# Side-chain swaps in a minibinder against a DUF4440 domain

The binder covered a surface made mostly of β-strands on a DUF4440 domain-containing protein from Actinomycetes. This surface combined valines, leucines and alanines with polar side chains and several arginines, and the 67-residue binder lay across it with two helices. All structures and changes in binding described here were predicted by computation, and none was observed experimentally.

Target sequence: MTAREEVVRHHRVIERWLSGEPGQEFAEFERAHADAFTLTGPDGRTLEREQVMRQVRDLRGAAPGLRIEIRDVRVVAESGPLLVAAYQEWQEGGARRSTVVFRRAGEELRWLHLQETWLNPPA

Starting binder: MTEKERRVLEALRRSAEDKFNAILIYPILRENGSPEDKEAIKDLLPQMLEKFEREADEEIERILKEN

Here is the predicted structure of the unmutated complex.
Amino acid sequence: MTAREEVVRHHRVIERWLSGEPGQEFAEFERAHADAFTLTGPDGRTLEREQVMRQVRDLRGAAPGLRIEIRDVRVVAESGPLLVAAYQEWQEGGARRSTVVFRRAGEELRWLHLQETWLNPPA
Amino acid sequence: MTEKERRVLEALRRSAEDKFNAILIYPILRENGSPEDKEAIKDLLPQMLEKFEREADEEIERILKEN
Repeated sequence: MTAREEVVRHHRVIERWLSGEPGQEFAEFERAHADAFTLTGPDGRTLEREQVMRQVRDLRGAAPGLRIEIRDVRVVAESGPLLVAAYQEWQEGGARRSTVVFRRAGEELRWLHLQETWLNPPA
Repeated sequence: MTEKERRVLEALRRSAEDKFNAILIYPILRENGSPEDKEAIKDLLPQMLEKFEREADEEIERILKEN
């Protein structure tokens, strides 16, 4: 699986969960993340895996009609089990510039850290 | 400001943001990673910074060559 494929796949899962599409399982979102996963959002706060899982679980259907477009995915570094990619996440309320650290797990990529800043912040 | 100048400044701004994010990732992985992750991160940071710098240089060259 390529970094582009995993970034797109994961955001489709997020999109379906947050928009409330029937049949989207939370486990599919959850198992994409390494045990030590952390997320630093545009406000600079870092959340640990359990905090992210709890927050996202509580947001099922909270964004009806949500559509997420992924742009400009490229690999920016690799070393040992780690692969780093950068990309843009675009949606109606704004766009984020993201850097993700993946850990390789067989043929899959697990999300180890996600770093985000605003590309186009909400007004 | 011309459109070319605006595009160059935007390319520089995006590069600076990417580099800043790369710098912020380093202490997080150093603090929270497995021993293997911590060793790998030493190699990752210079690669990320160099890649983002090169991307900006290439984009700026393309912008400046346009008629």

Each variant was made from the running best and compared with it. Swaps always refer to binder residues.

## The strand contacts of both helices

L44Y with M48L was expected to weaken the complex greatly. In helix 2, L44 had rested against target A77, E78, S79, L82 and V84, and M48 against target V84. The variant could not be placed reliably; tyrosine may have been too bulky for the leucine's site.

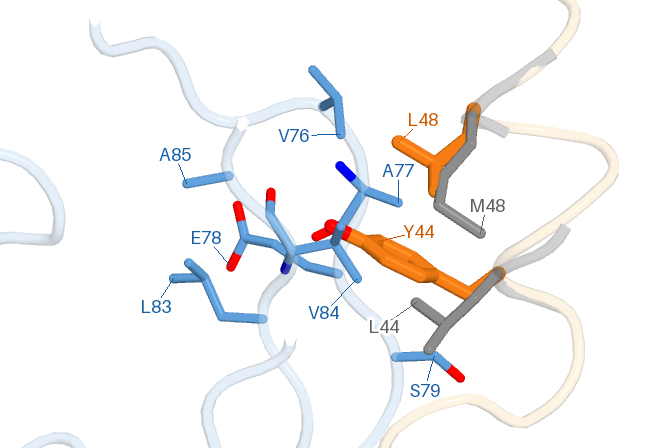
L44Y and M48L overlaid on the earlier design's pose near target A77, S79 and V84, with old side chains gray, new ones orange and target residues blue. Only one of the repeated predictions is pictured each time, with dashes for its possible hydrogen bonds; the text follows the consensus of the predictions, so the two can differ.

The binder was next modified through E17R and F52I, and its predicted affinity fell. E17 had only grazed the target, whereas R17 lay against target R97, T117 and L119 and hydrogen-bonded to the W118 backbone. I52 kept the phenylalanine's contact with target V76 but lost A86. Losing the ring, or adding positive charge beside target R97, may have outweighed the new contacts.

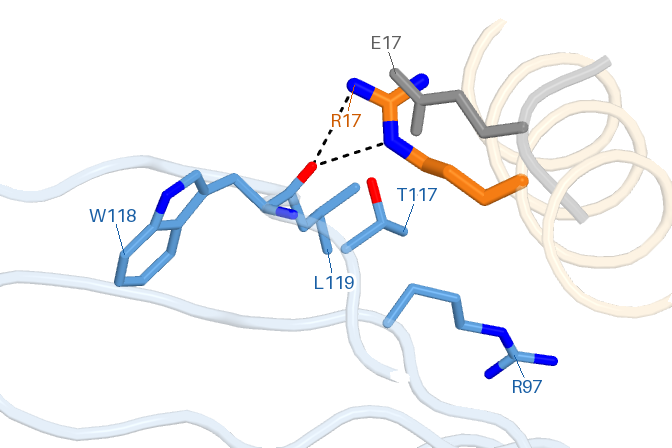
E17R beside target R97, T117, W118 and L119.

When N21I, A40T, K51L and E55Q were introduced, the computed verdict was severe impairment, with no dependable pose. The swaps removed the groups behind N21's hydrogen bond to target T117 and E55's salt bridge to target R74. They also altered the side chains facing target S79, L82 and V76, so no single cause could be assigned.

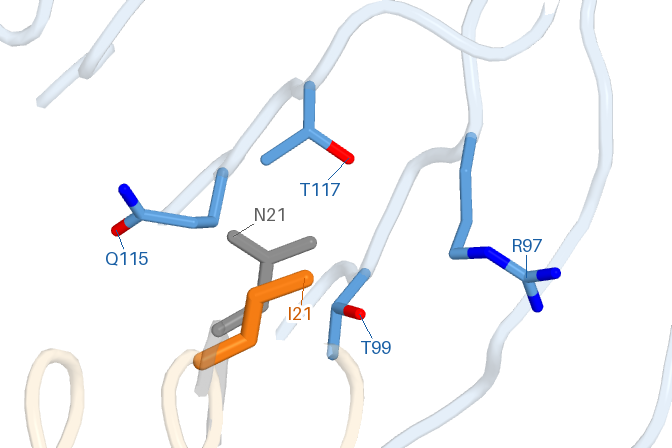
N21I among target R97, T99, Q115 and T117.

## The arginines and the face of helix 1

The predicted affinity of the R14E, D37E variant came out ahead of the starting design, and it became the running best. R14 had placed a positive charge near target R97, whereas E14 formed a salt bridge with it. E37 retained the aspartate's contact with target L82 and its salt bridge to R103. Turning repulsion into attraction at position 14 was the likelier explanation, although neither swap was tested alone.

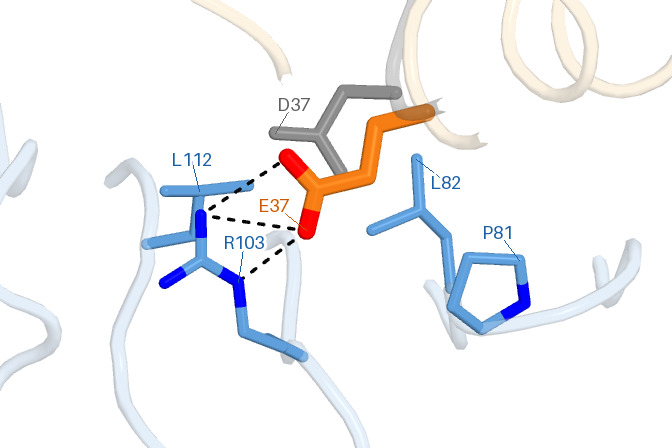
D37E near target L82 and R103.

The model suggested that E17D, N21Y, E37P and F52L left affinity far lower than before, and the binder's placement became uncertain. Proline could not preserve E37's salt bridge to target R103 and may have distorted helix 2. The other swaps put a large ring near target Q115, removed one from beside V76 and A86, and shortened a marginal contact.

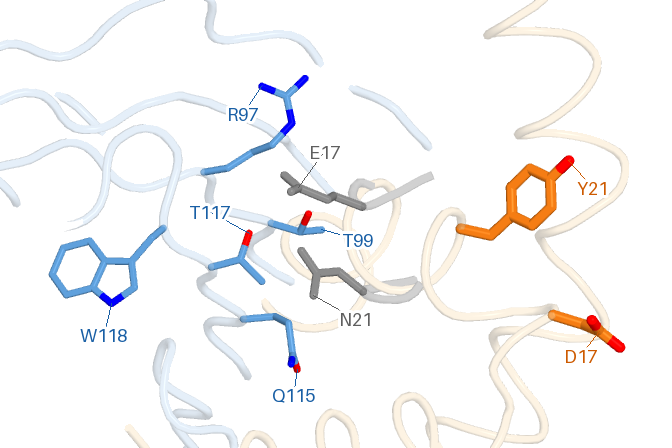
E17D and N21Y overlaid on the earlier design's pose near target R97, Q115 and T117.

E10L with L24A was expected to strengthen the complex, and both swaps were carried forward. Position 10 had no persistent target contact before or after, and position 24 only brushed target Q115 in either form. The contacts did not explain the gain.

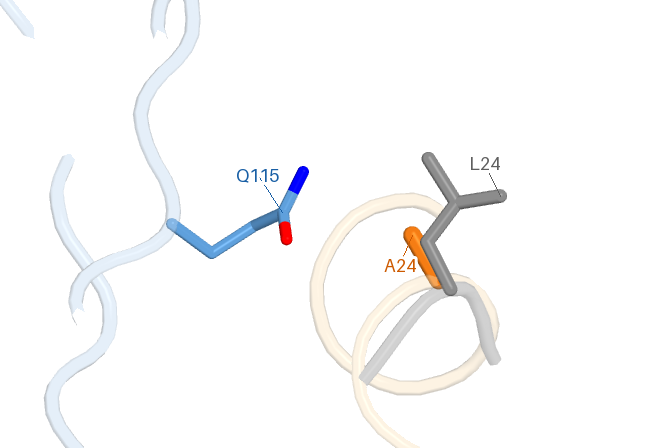
L24A beside target Q115.

With R13D and N21E, modelled affinity fell steeply. Position 13 stayed clear of the target. E21 kept the contact with target Q115 and added hydrogen bonds to T99 and T117, while binder E14 no longer lay against target R97. The cost of partly burying a carboxylate may have exceeded the value of those bonds, though R13D could also have contributed.

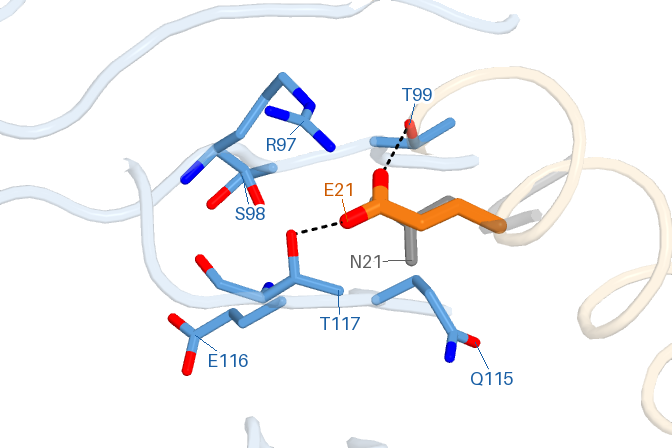
N21E among target T99, Q115 and T117.

Introducing E17M, N21S, R30M and S34T gave a predicted improvement and a new running best. Position 17 shifted its contact from target R97 to T117, and S21 touched target Q115 as the asparagine had. M30 made no lasting target contact, and loop residue T34 just reached target R103. A small, neutral residue at 21 may have fitted well, consistent with the poor variants carrying isoleucine, tyrosine or glutamate there, but its contribution was not isolated.

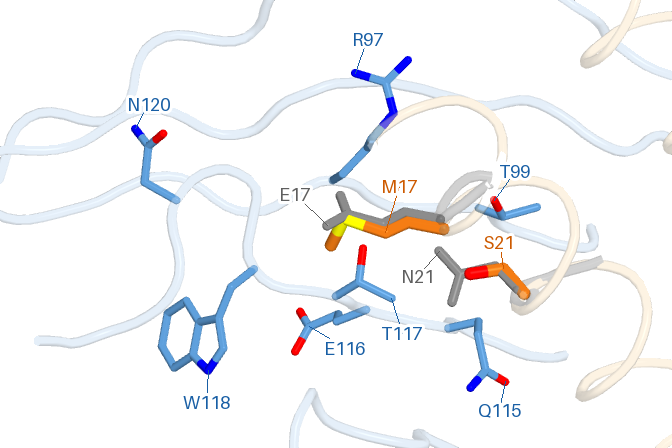
N21S and E17M near target R97, Q115 and T117.

The E14S, D18Q, E37F, E55N variant came out far behind the running best in predicted affinity and had no reliable pose. Every replaced residue had formed a salt bridge: E14 with target R97, D18 with R74 and R97, E37 with R103, and E55 with R74. Stripping these charges probably removed much of the attraction to the arginines.

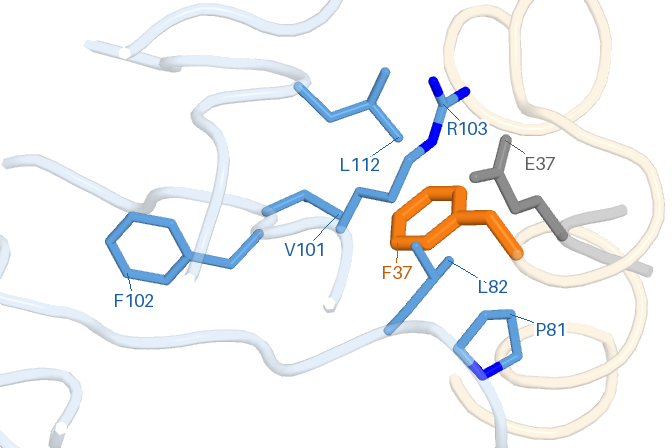
E37F overlaid on the earlier design's pose near target L82 and R103.

## Helix 2 and the neighbouring nonpolar patch

The model suggested that D18E, A24Y, A40M and K51F lowered affinity sharply. E18 kept the salt bridges to target R74 and R97, Y24 reached target T40 and the G44 backbone, and F51 touched target R74 as well as V76. M40 held on to target S79 but traded L82 for G80 and P81. Binder I25 lost target V101, and binder E36 lost P81, suggesting that the added bulk disturbed the existing fit.

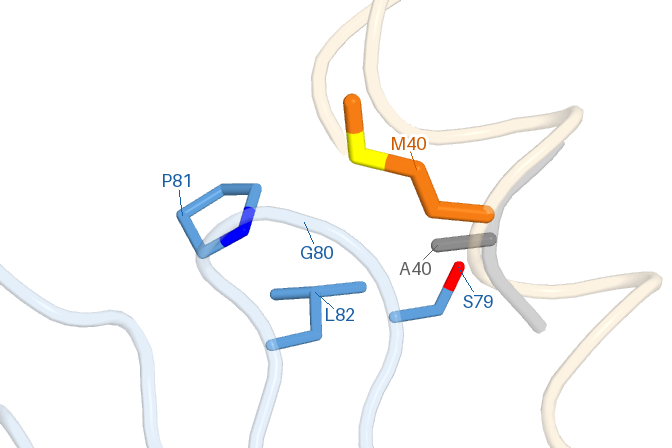
A40M beside target S79, G80, P81 and L82.

E14Y, T34V, L44I and Q47N were expected to leave binding about unchanged, and were not kept. Y14 still lay against target R97 and L119 without the salt bridge, V34 remained peripheral, and I44 reproduced the leucine's contacts. The shorter N47 lost the hydrogen bond to the target E78 backbone. Either the lost polar interactions were dispensable or other changes offset them.

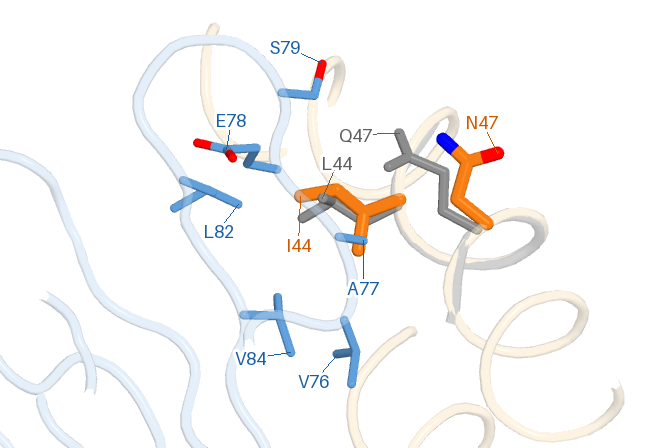
L44I and Q47N along target A77, E78, S79, L82 and V84.

Modifying the binder through L29W and Q47W caused a large fall in predicted affinity and left its position unresolved. L29 had nestled against target V101 and L112, while Q47 had touched target A77 and bonded to the E78 backbone. One or both tryptophans were probably too large for these sites.

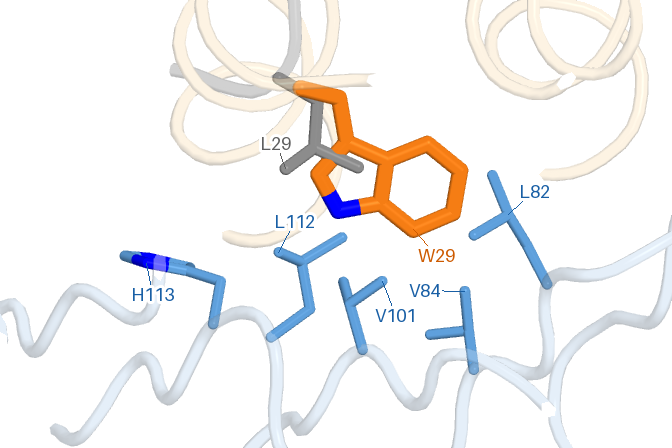
L29W near target V101 and L112.

When E36Q and K51V were introduced, the computed verdict was essentially no change, and the running best stayed. Q36 had a weaker contact with target P81 than the glutamate, and V51 touched target V76 as the lysine had. The lysine had apparently served through its hydrocarbon stem more than its charge.

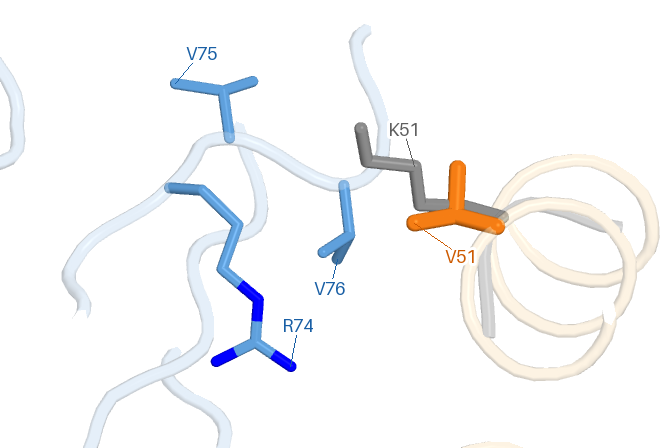
K51V beside target R74, V75 and V76.

In predicted affinity, the I25M, L44E variant trailed the running best by a wide margin, with no trustworthy pose. I25 had sat among target T99, V101, H113 and Q115, where a flexible methionine may have fitted less well. Glutamate at 44 would have brought a negative charge to a site lined by target L82 and V84 and close to E78, a plausible source of the loss.

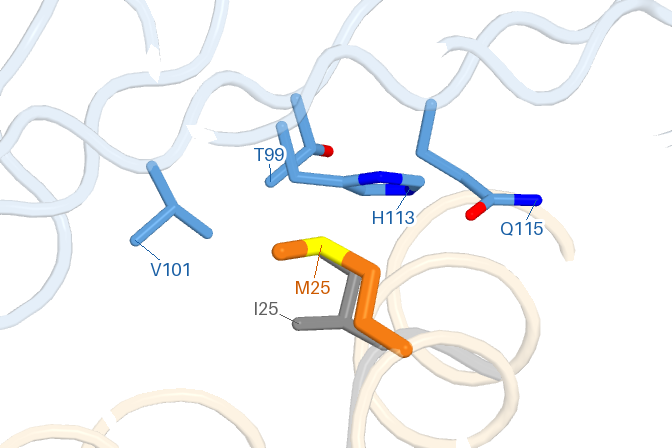
I25M overlaid on the earlier design's pose among target T99, V101, H113 and Q115.

## The flanks of the nonpolar patch

The model suggested that I28S with K51V left affinity lower than before. S28 still touched target H113 and gained a hydrogen bond to T38, and V51 kept target V76. Elsewhere, binder I25 lost target Q115 and binder A40 lost L82, although other contacts formed. Because K51V had been tolerated alongside E36Q, losing the isoleucine's nonpolar bulk was the likelier cause.

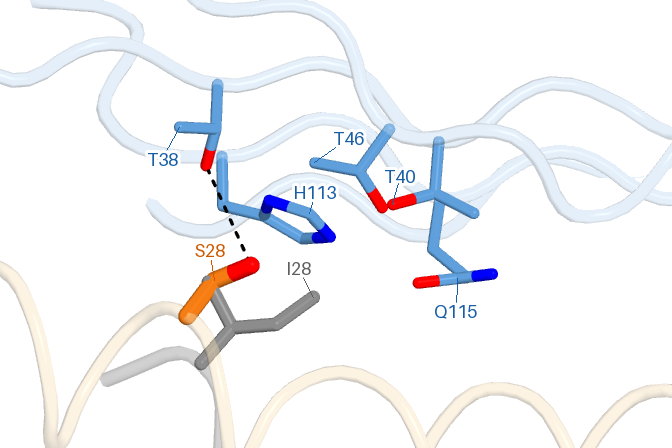
I28S near target T38 and H113.

I25S, L29H, N32I and E55Q were expected to weaken the complex markedly, and no credible pose emerged. N32 had only skimmed target A36 and T38. The other swaps made both residues over target V101 polar and removed the charge paired with target R74, either of which could have been costly.

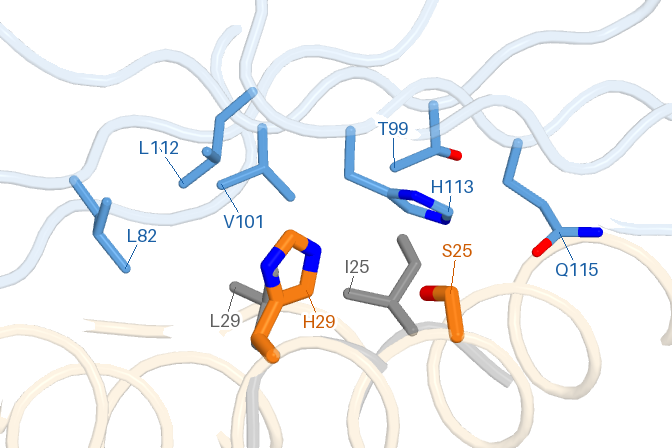
I25S and L29H near target T99, V101, L112 and H113.

With T34Q and F52W, predicted affinity fell. Position 34 remained at the fringe of target R103. W52 kept target V76 and A86 and also reached R74, but binder D18 lost its salt bridge to that arginine. Binder E14 lost target L119, and binder Q47 lost its backbone hydrogen bond. The larger ring may have unsettled these contacts.

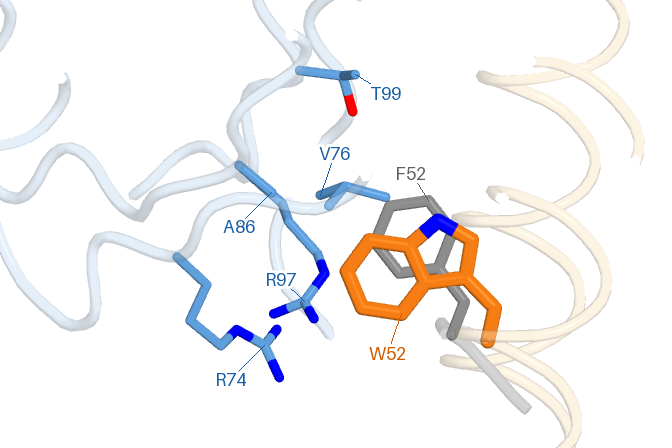
F52W beside target R74, V76 and A86.

## The assembled interface

The best design overall carried E10L, R14E, E17M, N21S, L24A, R30M, S34T and D37E. It was predicted to bind far better than the starting design, with a confidently modelled interface.

Final binder: MTEKERRVLLALRESAMDKFSAIAIYPILMENGTPEEKEAIKDLLPQMLEKFEREADEEIERILKEN

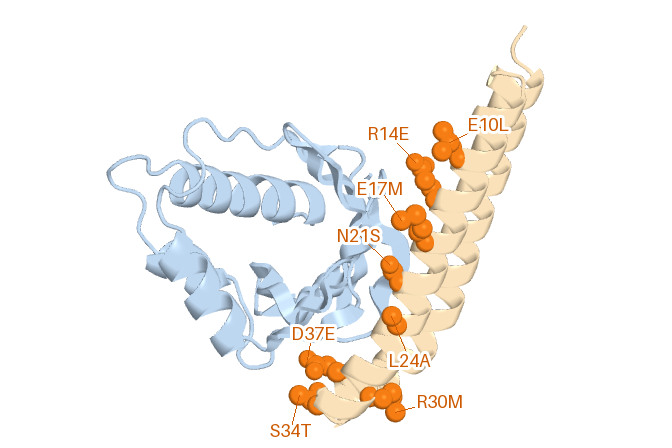
The whole final complex, with the target pale blue, the binder pale orange and side chains that differ from the start as orange spheres.

The predictions favored a binder with a closely fitted nonpolar centre and acidic residues around it, although swaps were always tested in groups and single-position preferences remained inferences. The centre used binder I25, I28 and L29 over target V101, L112 and H113, and leucine or isoleucine at 44 against target L82 and V84. M48 and F52 extended it across target V84, V76 and A86, with phenylalanine faring better than smaller or larger replacements. Binder E14, D18, E37 and E55 paired with target R74, R97 and R103, though tyrosine appeared tolerable at 14. Small, neutral side chains were favored at 21, 24 and 40, while 34, 36 and 51 allowed some variation.

The predictions argued against positive charge near target R97, removing the acidic residues together, and putting polar, charged or oversized side chains in the centre. Extra contacts often accompanied weaker predicted binding, particularly when existing ones were displaced.